# Editing an antibody against an HTH luxR-type domain-containing protein

The target is an HTH luxR-type domain-containing protein from leotiomyceta, possibly a single domain of it.

Target sequence: MAPHDSATRAQVVALKVFGASNEDIEQQTGIKARTVNSIYDRAIQRGFNPYAEHPIVYNIHVEDAPRSGRP

Starting antibody Fv, numbered sequentially along each chain: VH: EVQLVESGGGLVQPGRSLRLSCAASGFTISNKWFHWARQVPGKGLEWVSGIYSVGDRTEYADSVKGRFAMSRDNAKNSLYLEMNSLRTEDTALYYCAKGDSTTTGYPIYATYVWGQGTTVTVSS VL: DIQMTQSPSSLSASVGDRVTITCRASQSIAGLLSWYQQKPGKAPKLLINSANVRQSGVPPWFSGSGSGTDFTLTISSLQPEDFATYYCQQLYDRKLTFGQGTKVEIK

Modelled complex:
């Protein structure tokens, strides 16, 4: 089973910011409610600001851990 | 300089209404987030309500939900707290405070600009 | 709602003492916790943001630590100007609840 990709994780973060329930997010994305919280918490820890003037999700908020050989 | 100044407090009878104002200077309030907090003299801080950048969404403490309404007026650069059906337990010093709405960089997850407060007394 | 339980409610200490104040959240708050100092007749002043980031102009004897549900404000060497009431506040959800406060008094 492949993990969800970063675009879907960004969708999760955006839906959380606009107030979607974890259940609704699971219905839209297939991502389990516990994992939704994990994704959101990690985005915040990486500097995502849900209180921003425009809360934009950047790659760094949702990307996988860095790997050897990245550009 | 960045300032918040509250006004509109006073003495009011239970069941009546009052509107508090929070005038901002040194910055524009558009798409920024704020909260009201209150404090009974000699007691702790209580969060009352917030207004947030995304859709001007508002949130309220359970003790005031349905009675208070927070709003902003960008043209007057001011926040408001409409307080209806006031009760004696609403008696407090009311503060307006501003949070950080930074989109890039590392934000301040806190309210870091506070006004001086305005006193509301609800008494017969 | 996320409840913030702060302890102790008050303490007495002498200048130079190490003071520790704790704050416990009813659920994980991802480190989105701020600490404020309030002196009588004054508005609260931000000390620590994001559990452990000291604000500009805050003395180096203040520090914050913790993650998840358990957080600590430490005053490593209490100064005369540090006698005040301290509050934690969570900013994880939009109902920005405060702890009940800790009053630090001179012994």
């Amino acid at each position: 089973m492949a993990p969800h990709d970063s675009a879907t994780r960004a969708q999760v973060v955006a839906l959380k910011v606009f107030g979607a329930s974890n259940e609704d997010i699971e219905q839209q994305t297939g991502i389990k409610a516990r994992t939704v919280n994990s994704i959101y918490d990690r985005a915040i820890q990486r500097g995502f600001n849900p209180y921003a003037e425009h809360p934009i999700v950047y790659n760094i908020h949702v990307e996988d851990a860095p790997r050897s050989g990245r550009p | 300089e960045v300032q918040l100044v509250e006004s509109g407090g006073g003495l009011v009878q239970p069941g009546r209404s009052l509107r508090l104002s929070c005038a901002a200077s040194g910055f524009t309030i558009s798409n920024k987030w704020f909260h009201w907090a209150r404090q009974v003299p000699g007691k702790g801080l209580e969060w009352v309500s917030g207004i947030y950048s995304v859709g001007d969404r508002t949130e309220y403490a359970d003790s005031v939900k349905g009675r208070f309404a927070m709003s902003r007026d960008n043209a007057k650069n001011s926040l408001y707290l409409e307080m209806n059906s006031l009760r004696t337990e609403d008696t407090a010093l009311y503060y307006c405070a501003k949070g950080d709405s930074t989109t890039t960089g590392y934000p301040i997850y806190a309210t870091y600009v506070w006004g001086q407060g305005t006193t509301v007394t609800v008494s017969s | 709602d996320i409840q913030m339980t702060q302890s102790p409610s008050s303490l007495s200490a002498s200048v130079g003492d190490r003071v520790t104040i704790t704050c416990r959240a009813s659920q994980s708050i991802a480190g989105l916790l701020s600490w404020y100092q309030q002196k009588p007749g004054k508005a609260p002043k931000l000390l620590i943001n994001s559990a452990n980031v000291r604000q500009s102009g805050v003395p180096p004897w203040f520090s914050g630590s913790g993650s998840g549900t358990d957080f600590t404000l430490t005053i490593s060497s209490l100064q005369p100007e540090d006698f005040a009431t301290y509050y934690c506040q969570q900013l994880y959800d939009r109902k920005l609840t405060f702890g009940q406060g800790t009053k630090v008094e001179i012994k």

All structures and effects described here come from computation, and none was measured in an experiment.

## Variant 1: heavy S101R

Heavy S101R, in CDR-H3, scored far below the starting design, which remained the reference. The serine had hydrogen-bonded to the backbone of target Y51, packed against target A52 and formed a backbone-to-backbone hydrogen bond with target E53. With arginine, the complex could not be placed reliably. A residue lying this close to a target loop probably has little room for a long, charged side chain.

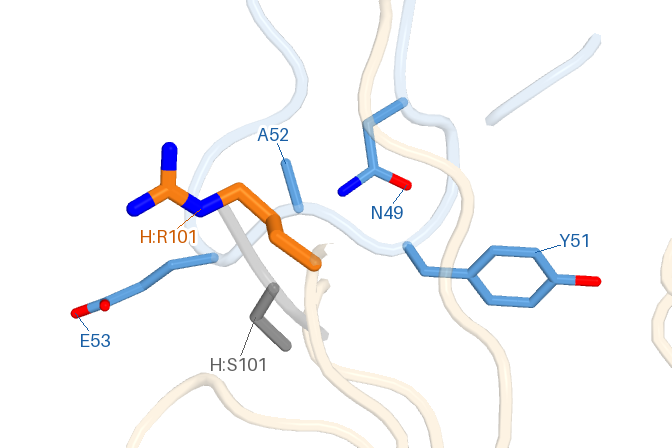
Heavy S101R laid onto the earlier design's pose near target N49, Y51, A52 and E53, with the old side chain gray, the new one orange and target residues blue. The close-ups each come from a single predicted structure, whose polar contacts are dashed; the text follows the consensus of the predictions, so the two can differ.

## Variant 2: heavy W33N and D100G

Combining heavy W33N in CDR-H1 with heavy D100G in CDR-H3 was expected to reduce affinity greatly. Heavy W33 had packed against target Y51, which heavy D100 only grazed, and the variant yielded no trustworthy model of the complex. Asparagine lacks tryptophan's broad aromatic face, while glycine can loosen a loop, so either edit could have been responsible.

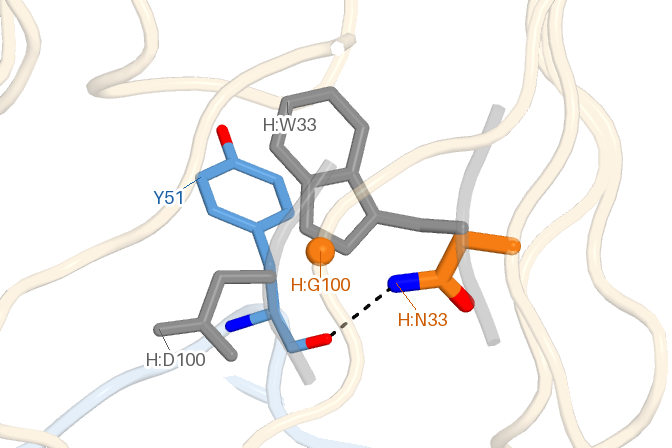
Heavy W33N and D100G, shown with target Y51.

## Variant 3: heavy T102S

With heavy T102S in CDR-H3, the antibody was predicted to bind more tightly, and this variant became the reference. The edit removed a methyl group and kept the hydroxyl. Both residues only brushed target N49 and A52, and elsewhere heavy R57 lost its hydrogen bond to the backbone of target F18. These contacts do not explain the gain.

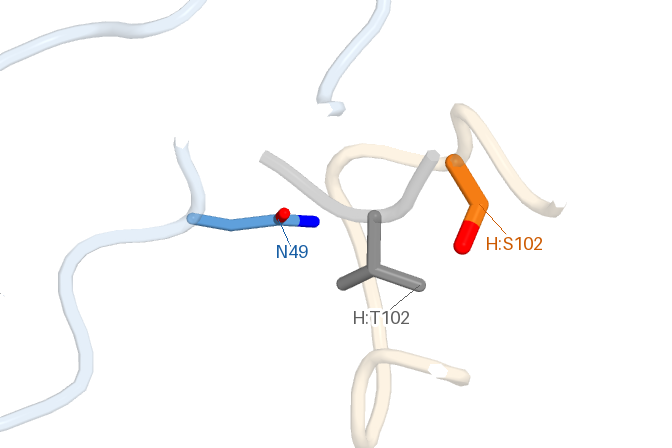
Heavy T102S, shown with target N49.

## Variant 4: heavy W33M and D100Y

The pairing of heavy W33M and D100Y was computed to be highly unfavorable. The reference's tryptophan rested against target Y51 and its aspartate lay at the edge of that residue, but the variant's binding geometry was left uncertain. Methionine is hydrophobic yet has no flat ring, and tyrosine needs much more space than aspartate. Loss of the tryptophan is a plausible cause shared with variant 2, although position 100 changed both times too.

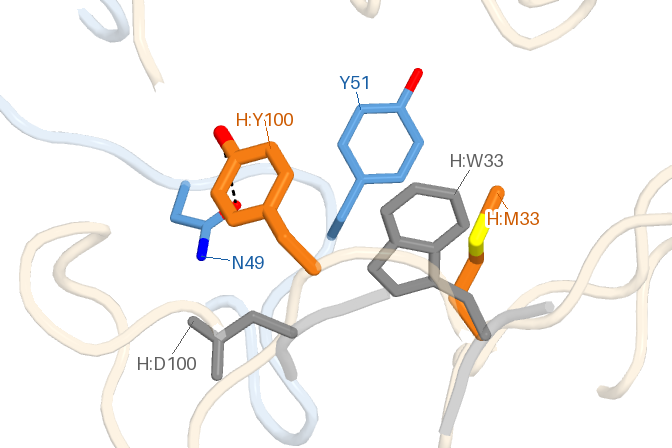
Heavy D100Y and W33M, shown with target N49 and Y51.

## Variant 5: heavy S101V and T103K

Heavy S101V and T103K, both in CDR-H3, together scored far below the reference. Heavy S101 had hydrogen-bonded to the backbones of target Y51 and E53, whereas heavy T103 had only skimmed target A52, E53 and H54. No dependable pose emerged. Valine replaces the serine hydroxyl with branched, nonpolar bulk, which may fit poorly against the loop, but the lysine's effect could not be separated out.

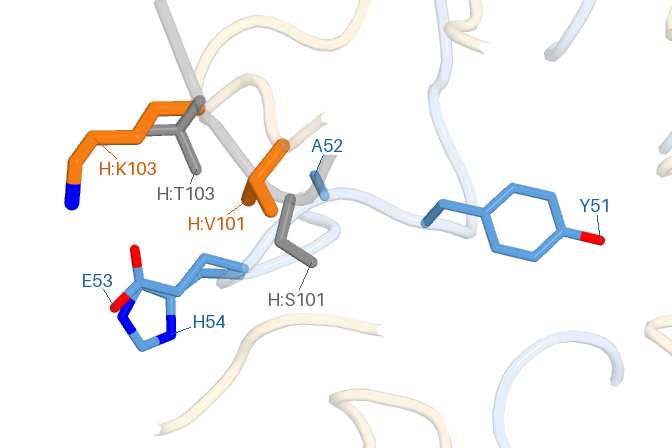
Heavy S101V and T103K, shown with target Y51, A52, E53 and H54.

## Variant 6: light R94H

Light R94H, in CDR-L3, was expected to enhance affinity and was carried forward into the new reference. The arginine had hydrogen-bonded to the backbones of target V17 and P50 and packed against target Y51. Histidine kept only the packing. Meanwhile, heavy R57 gained hydrogen bonds to the backbones of target K16 and V17, and heavy Y109 lost one to the backbone of target F48.

One reading is that the compact ring served target Y51 well enough while leaving the backbone around target V17 free for heavy R57. An edit can thus give up its own hydrogen bonds and still improve the modelled interface.

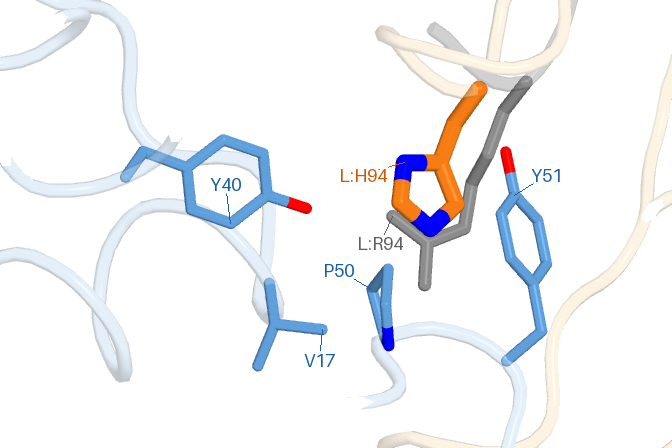
Light R94H, shown with target V17, Y40, P50 and Y51.

## Variant 7: heavy R57K

The antibody carrying heavy R57K, in CDR-H2, was predicted to bind far more weakly. The arginine had hydrogen-bonded to the backbones of target K16 and V17 and packed against target G19, while the lysine variant had no convincing placement. Lysine preserves the positive charge, but it is shorter and lacks the flat guanidinium group that can bridge neighboring backbone carbonyls. That geometry probably mattered more than charge alone.

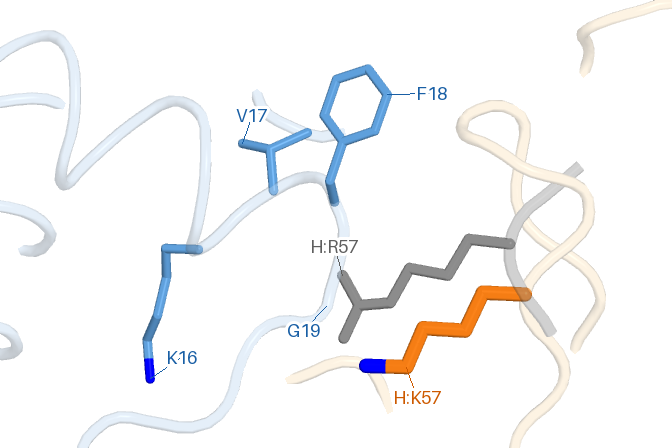
Heavy R57K, shown with target K16, V17, F18 and G19.

## Variant 8: heavy R57T and T103N

Heavy R57T together with heavy T103N scored below the reference. Threonine at 57 lost the arginine's contacts with target K16, V17 and G19 and merely grazed target F18, presumably for lack of reach. Position 103 stayed peripheral, brushing target A52 but no longer E53.

Elsewhere, light S28 gained a hydrogen bond to target D41, light A30 packed against that same residue, and light H94 packed against target V17. These additions did not make up the deficit, which may reflect the missing arginine, though the edits were not tested apart.

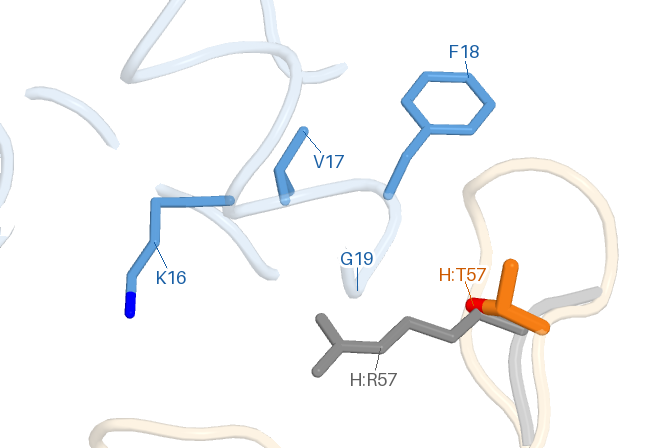
Heavy R57T, shown with target K16, V17, F18 and G19.

## Variant 9: heavy S101P

Heavy S101P was computed to be strongly unfavorable. Serine had hydrogen-bonded to the backbones of target Y51 and E53 and packed against the latter, whereas proline held no consistent contact with the target. Light A30 gained packing against target I44, without rescuing the design. Proline has neither a hydroxyl nor a backbone NH, and it restricts loop shape. Like the earlier replacements, it suggested that this site needs a small residue able to approach the target backbone closely.

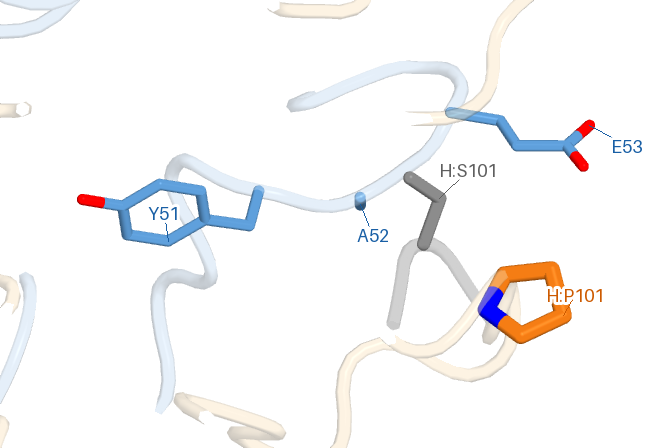
Heavy S101P, shown with target Y51, A52 and E53.

## Variant 10: heavy N31K and light H94V

A large reduction in affinity was expected from heavy N31K in CDR-H1 combined with light H94V in CDR-L3. Heavy N31 had packed against target E53, and light H94 against target Y51. The variant could not be positioned with confidence, so there was no evidence that lysine formed a salt bridge with the nearby glutamate. Its length or the loss of the histidine ring could each have contributed.

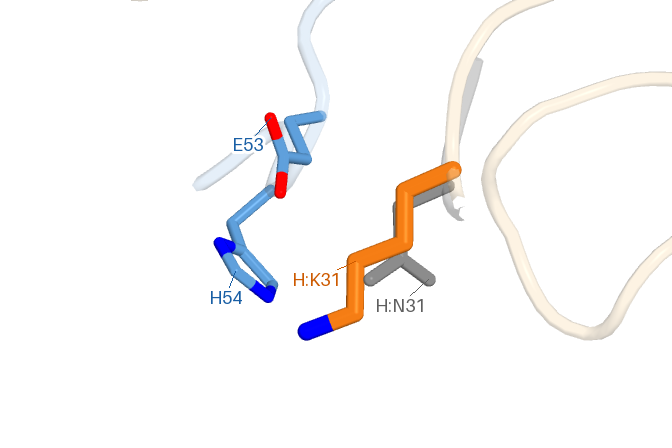
Heavy N31K, shown with target E53 and H54.

## Variant 11: light A30V and G31Y

Light A30V and G31Y, neighbors in CDR-L1, jointly scored above the reference and were both kept. Alanine had made only glancing contact with target I44, and glycine had no lasting contact at all. Valine now packed against target D41, I44 and Q45, while tyrosine packed against target I44 and hydrogen-bonded to its backbone.

The larger side chains appear to have covered an underused face of this target helix, where the isoleucine offers a hydrophobic surface. This comparison alone could not divide the credit between them.

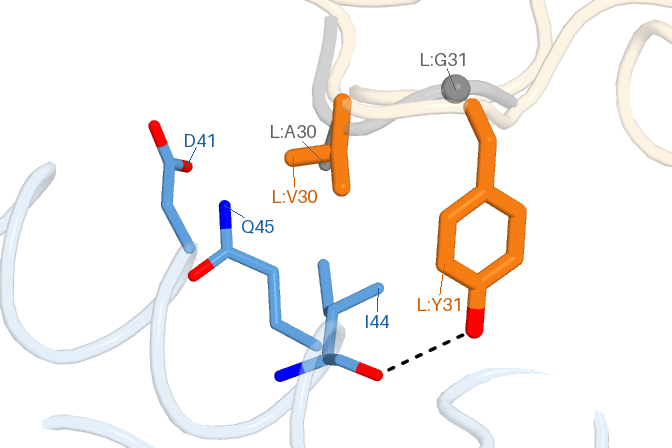
Light A30V and G31Y, shown with target D41, I44 and Q45.

## Variant 12: light Y31S

Light Y31S was predicted to make the antibody bind more weakly than the new reference. The tyrosine's packing and hydrogen bond at target I44 both disappeared, and serine found no stable contact. A new salt bridge between heavy K32 and target E53 did not compensate. Because light V30 stayed in place, this variant supported a contribution from the tyrosine itself, probably through a reach and ring surface that serine and glycine both lack.

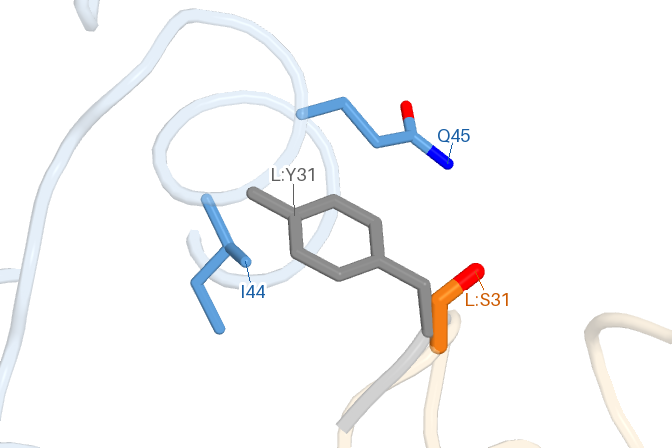
Light Y31S, shown with target I44 and Q45.

## Variant 13: heavy Y52Q

Heavy Y52Q, in CDR-H2, was expected to reduce affinity sharply. The tyrosine had packed against target Y51, but glutamine only brushed target V17 and F18. Its neighbors suffered too: heavy S53 lost its hydrogen bond to the backbone of target E53, heavy V54 stopped packing against target V17, and heavy R57 lost its bond to that valine's backbone. The aromatic ring may therefore have helped seat the whole CDR, a role that a flexible polar side chain filled poorly.

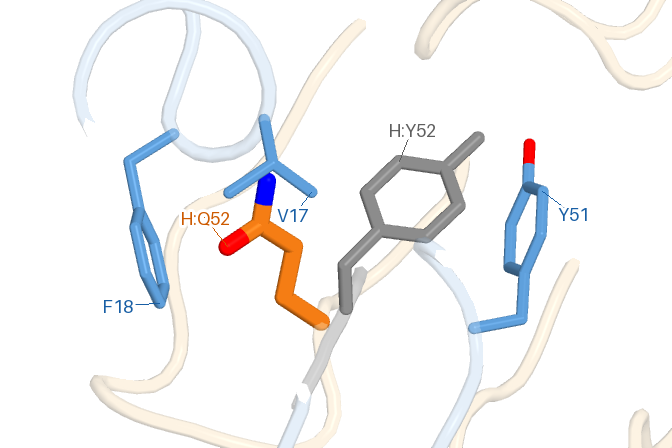
Heavy Y52Q, shown with target V17, F18 and Y51.

## Variant 14: heavy S101T and light Y92F

Heavy S101T in CDR-H3 and light Y92F in CDR-L3 were computed to be very unfavorable together. Threonine kept the serine's backbone hydrogen bond and packing with target E53 and added packing against target A52. Light Y92 had packed against target Y40 and D41 and hydrogen-bonded to the latter. Phenylalanine packed against target Y40 and I44, without that bond. Light H94 also gained a hydrogen bond from its backbone to target Y51.

Losing the tyrosine hydroxyl, a good partner for aspartate, is a plausible cause. However, every earlier variant that replaced heavy S101 had also scored poorly, so threonine's extra methyl group could not be cleared of blame.

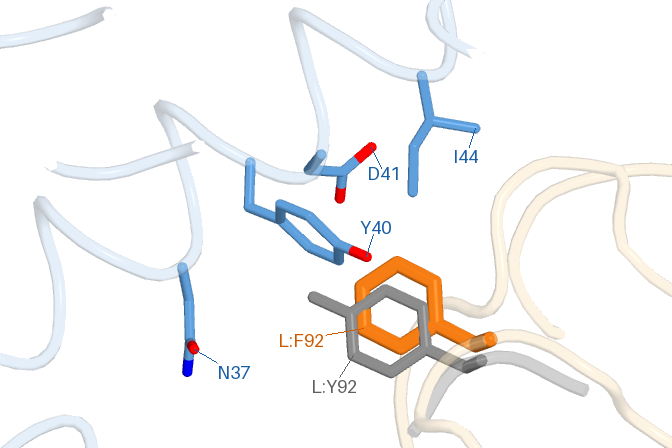
Light Y92F, shown with target N37, Y40, D41 and I44.

## Variant 15: heavy R57K

Heavy R57K, now made alongside light V30 and Y31, scored below the reference. The arginine had hydrogen-bonded to the backbones of target K16 and V17 and packed against target F18 and G19. Lysine retained only a faint contact with target F18. Heavy S53 also lost its hydrogen bond to the backbone of target E53, and heavy V54 lost its packing against target V17. The drop was milder than in variant 7, but again suggested that charge cannot stand in for arginine's reach and hydrogen-bonding geometry.

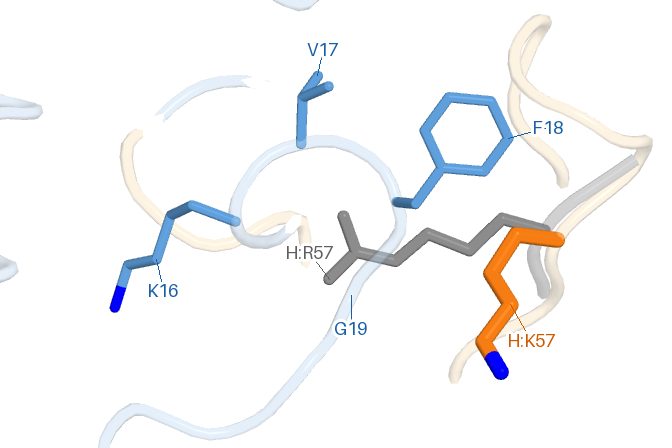
Heavy R57K, shown with target K16, V17, F18 and G19.

## The resulting design

The best design overall was variant 11, carrying heavy T102S and light A30V, G31Y and R94H. It scored far above the starting antibody, and its interface was modelled with confidence.

Final sequences: VH: EVQLVESGGGLVQPGRSLRLSCAASGFTISNKWFHWARQVPGKGLEWVSGIYSVGDRTEYADSVKGRFAMSRDNAKNSLYLEMNSLRTEDTALYYCAKGDSSTTGYPIYATYVWGQGTTVTVSS VL: DIQMTQSPSSLSASVGDRVTITCRASQSIVYLLSWYQQKPGKAPKLLINSANVRQSGVPPWFSGSGSGTDFTLTISSLQPEDFATYYCQQLYDHKLTFGQGTKVEIK

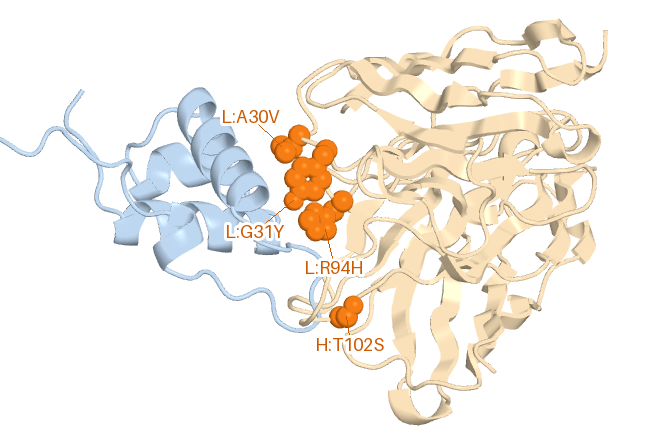
The whole final complex, with the target pale blue, the antibody pale orange and side chains that differ from the start as orange spheres.

## What this target wants from a binder

The predictions favor surrounding target Y51 with ring-bearing side chains: heavy W33, Y52 and Y109 and light H94, supported by light L91. Along the same target loop, they favor a small serine at heavy 101 against the backbone of target E53, with heavy N31 and S53 adding hydrogen bonds. Serine was also preferred to threonine at heavy 102, for unclear reasons.

At target K16 to G19, they favor arginine at heavy 57 to reach the backbone, with hydrophobic heavy V54 alongside. On the helix bearing target D41 and I44, they favor the packing of light V30, Y31 and L32, and a tyrosine at light 92 whose hydroxyl can meet the aspartate.

The predictions argue against enlarging or stiffening heavy 101, shortening heavy 57 even while keeping its charge, and removing the ring at heavy 52 or light 31. Replacing heavy N31, heavy W33 or light Y92 also looks risky, although those positions changed only in combination with others.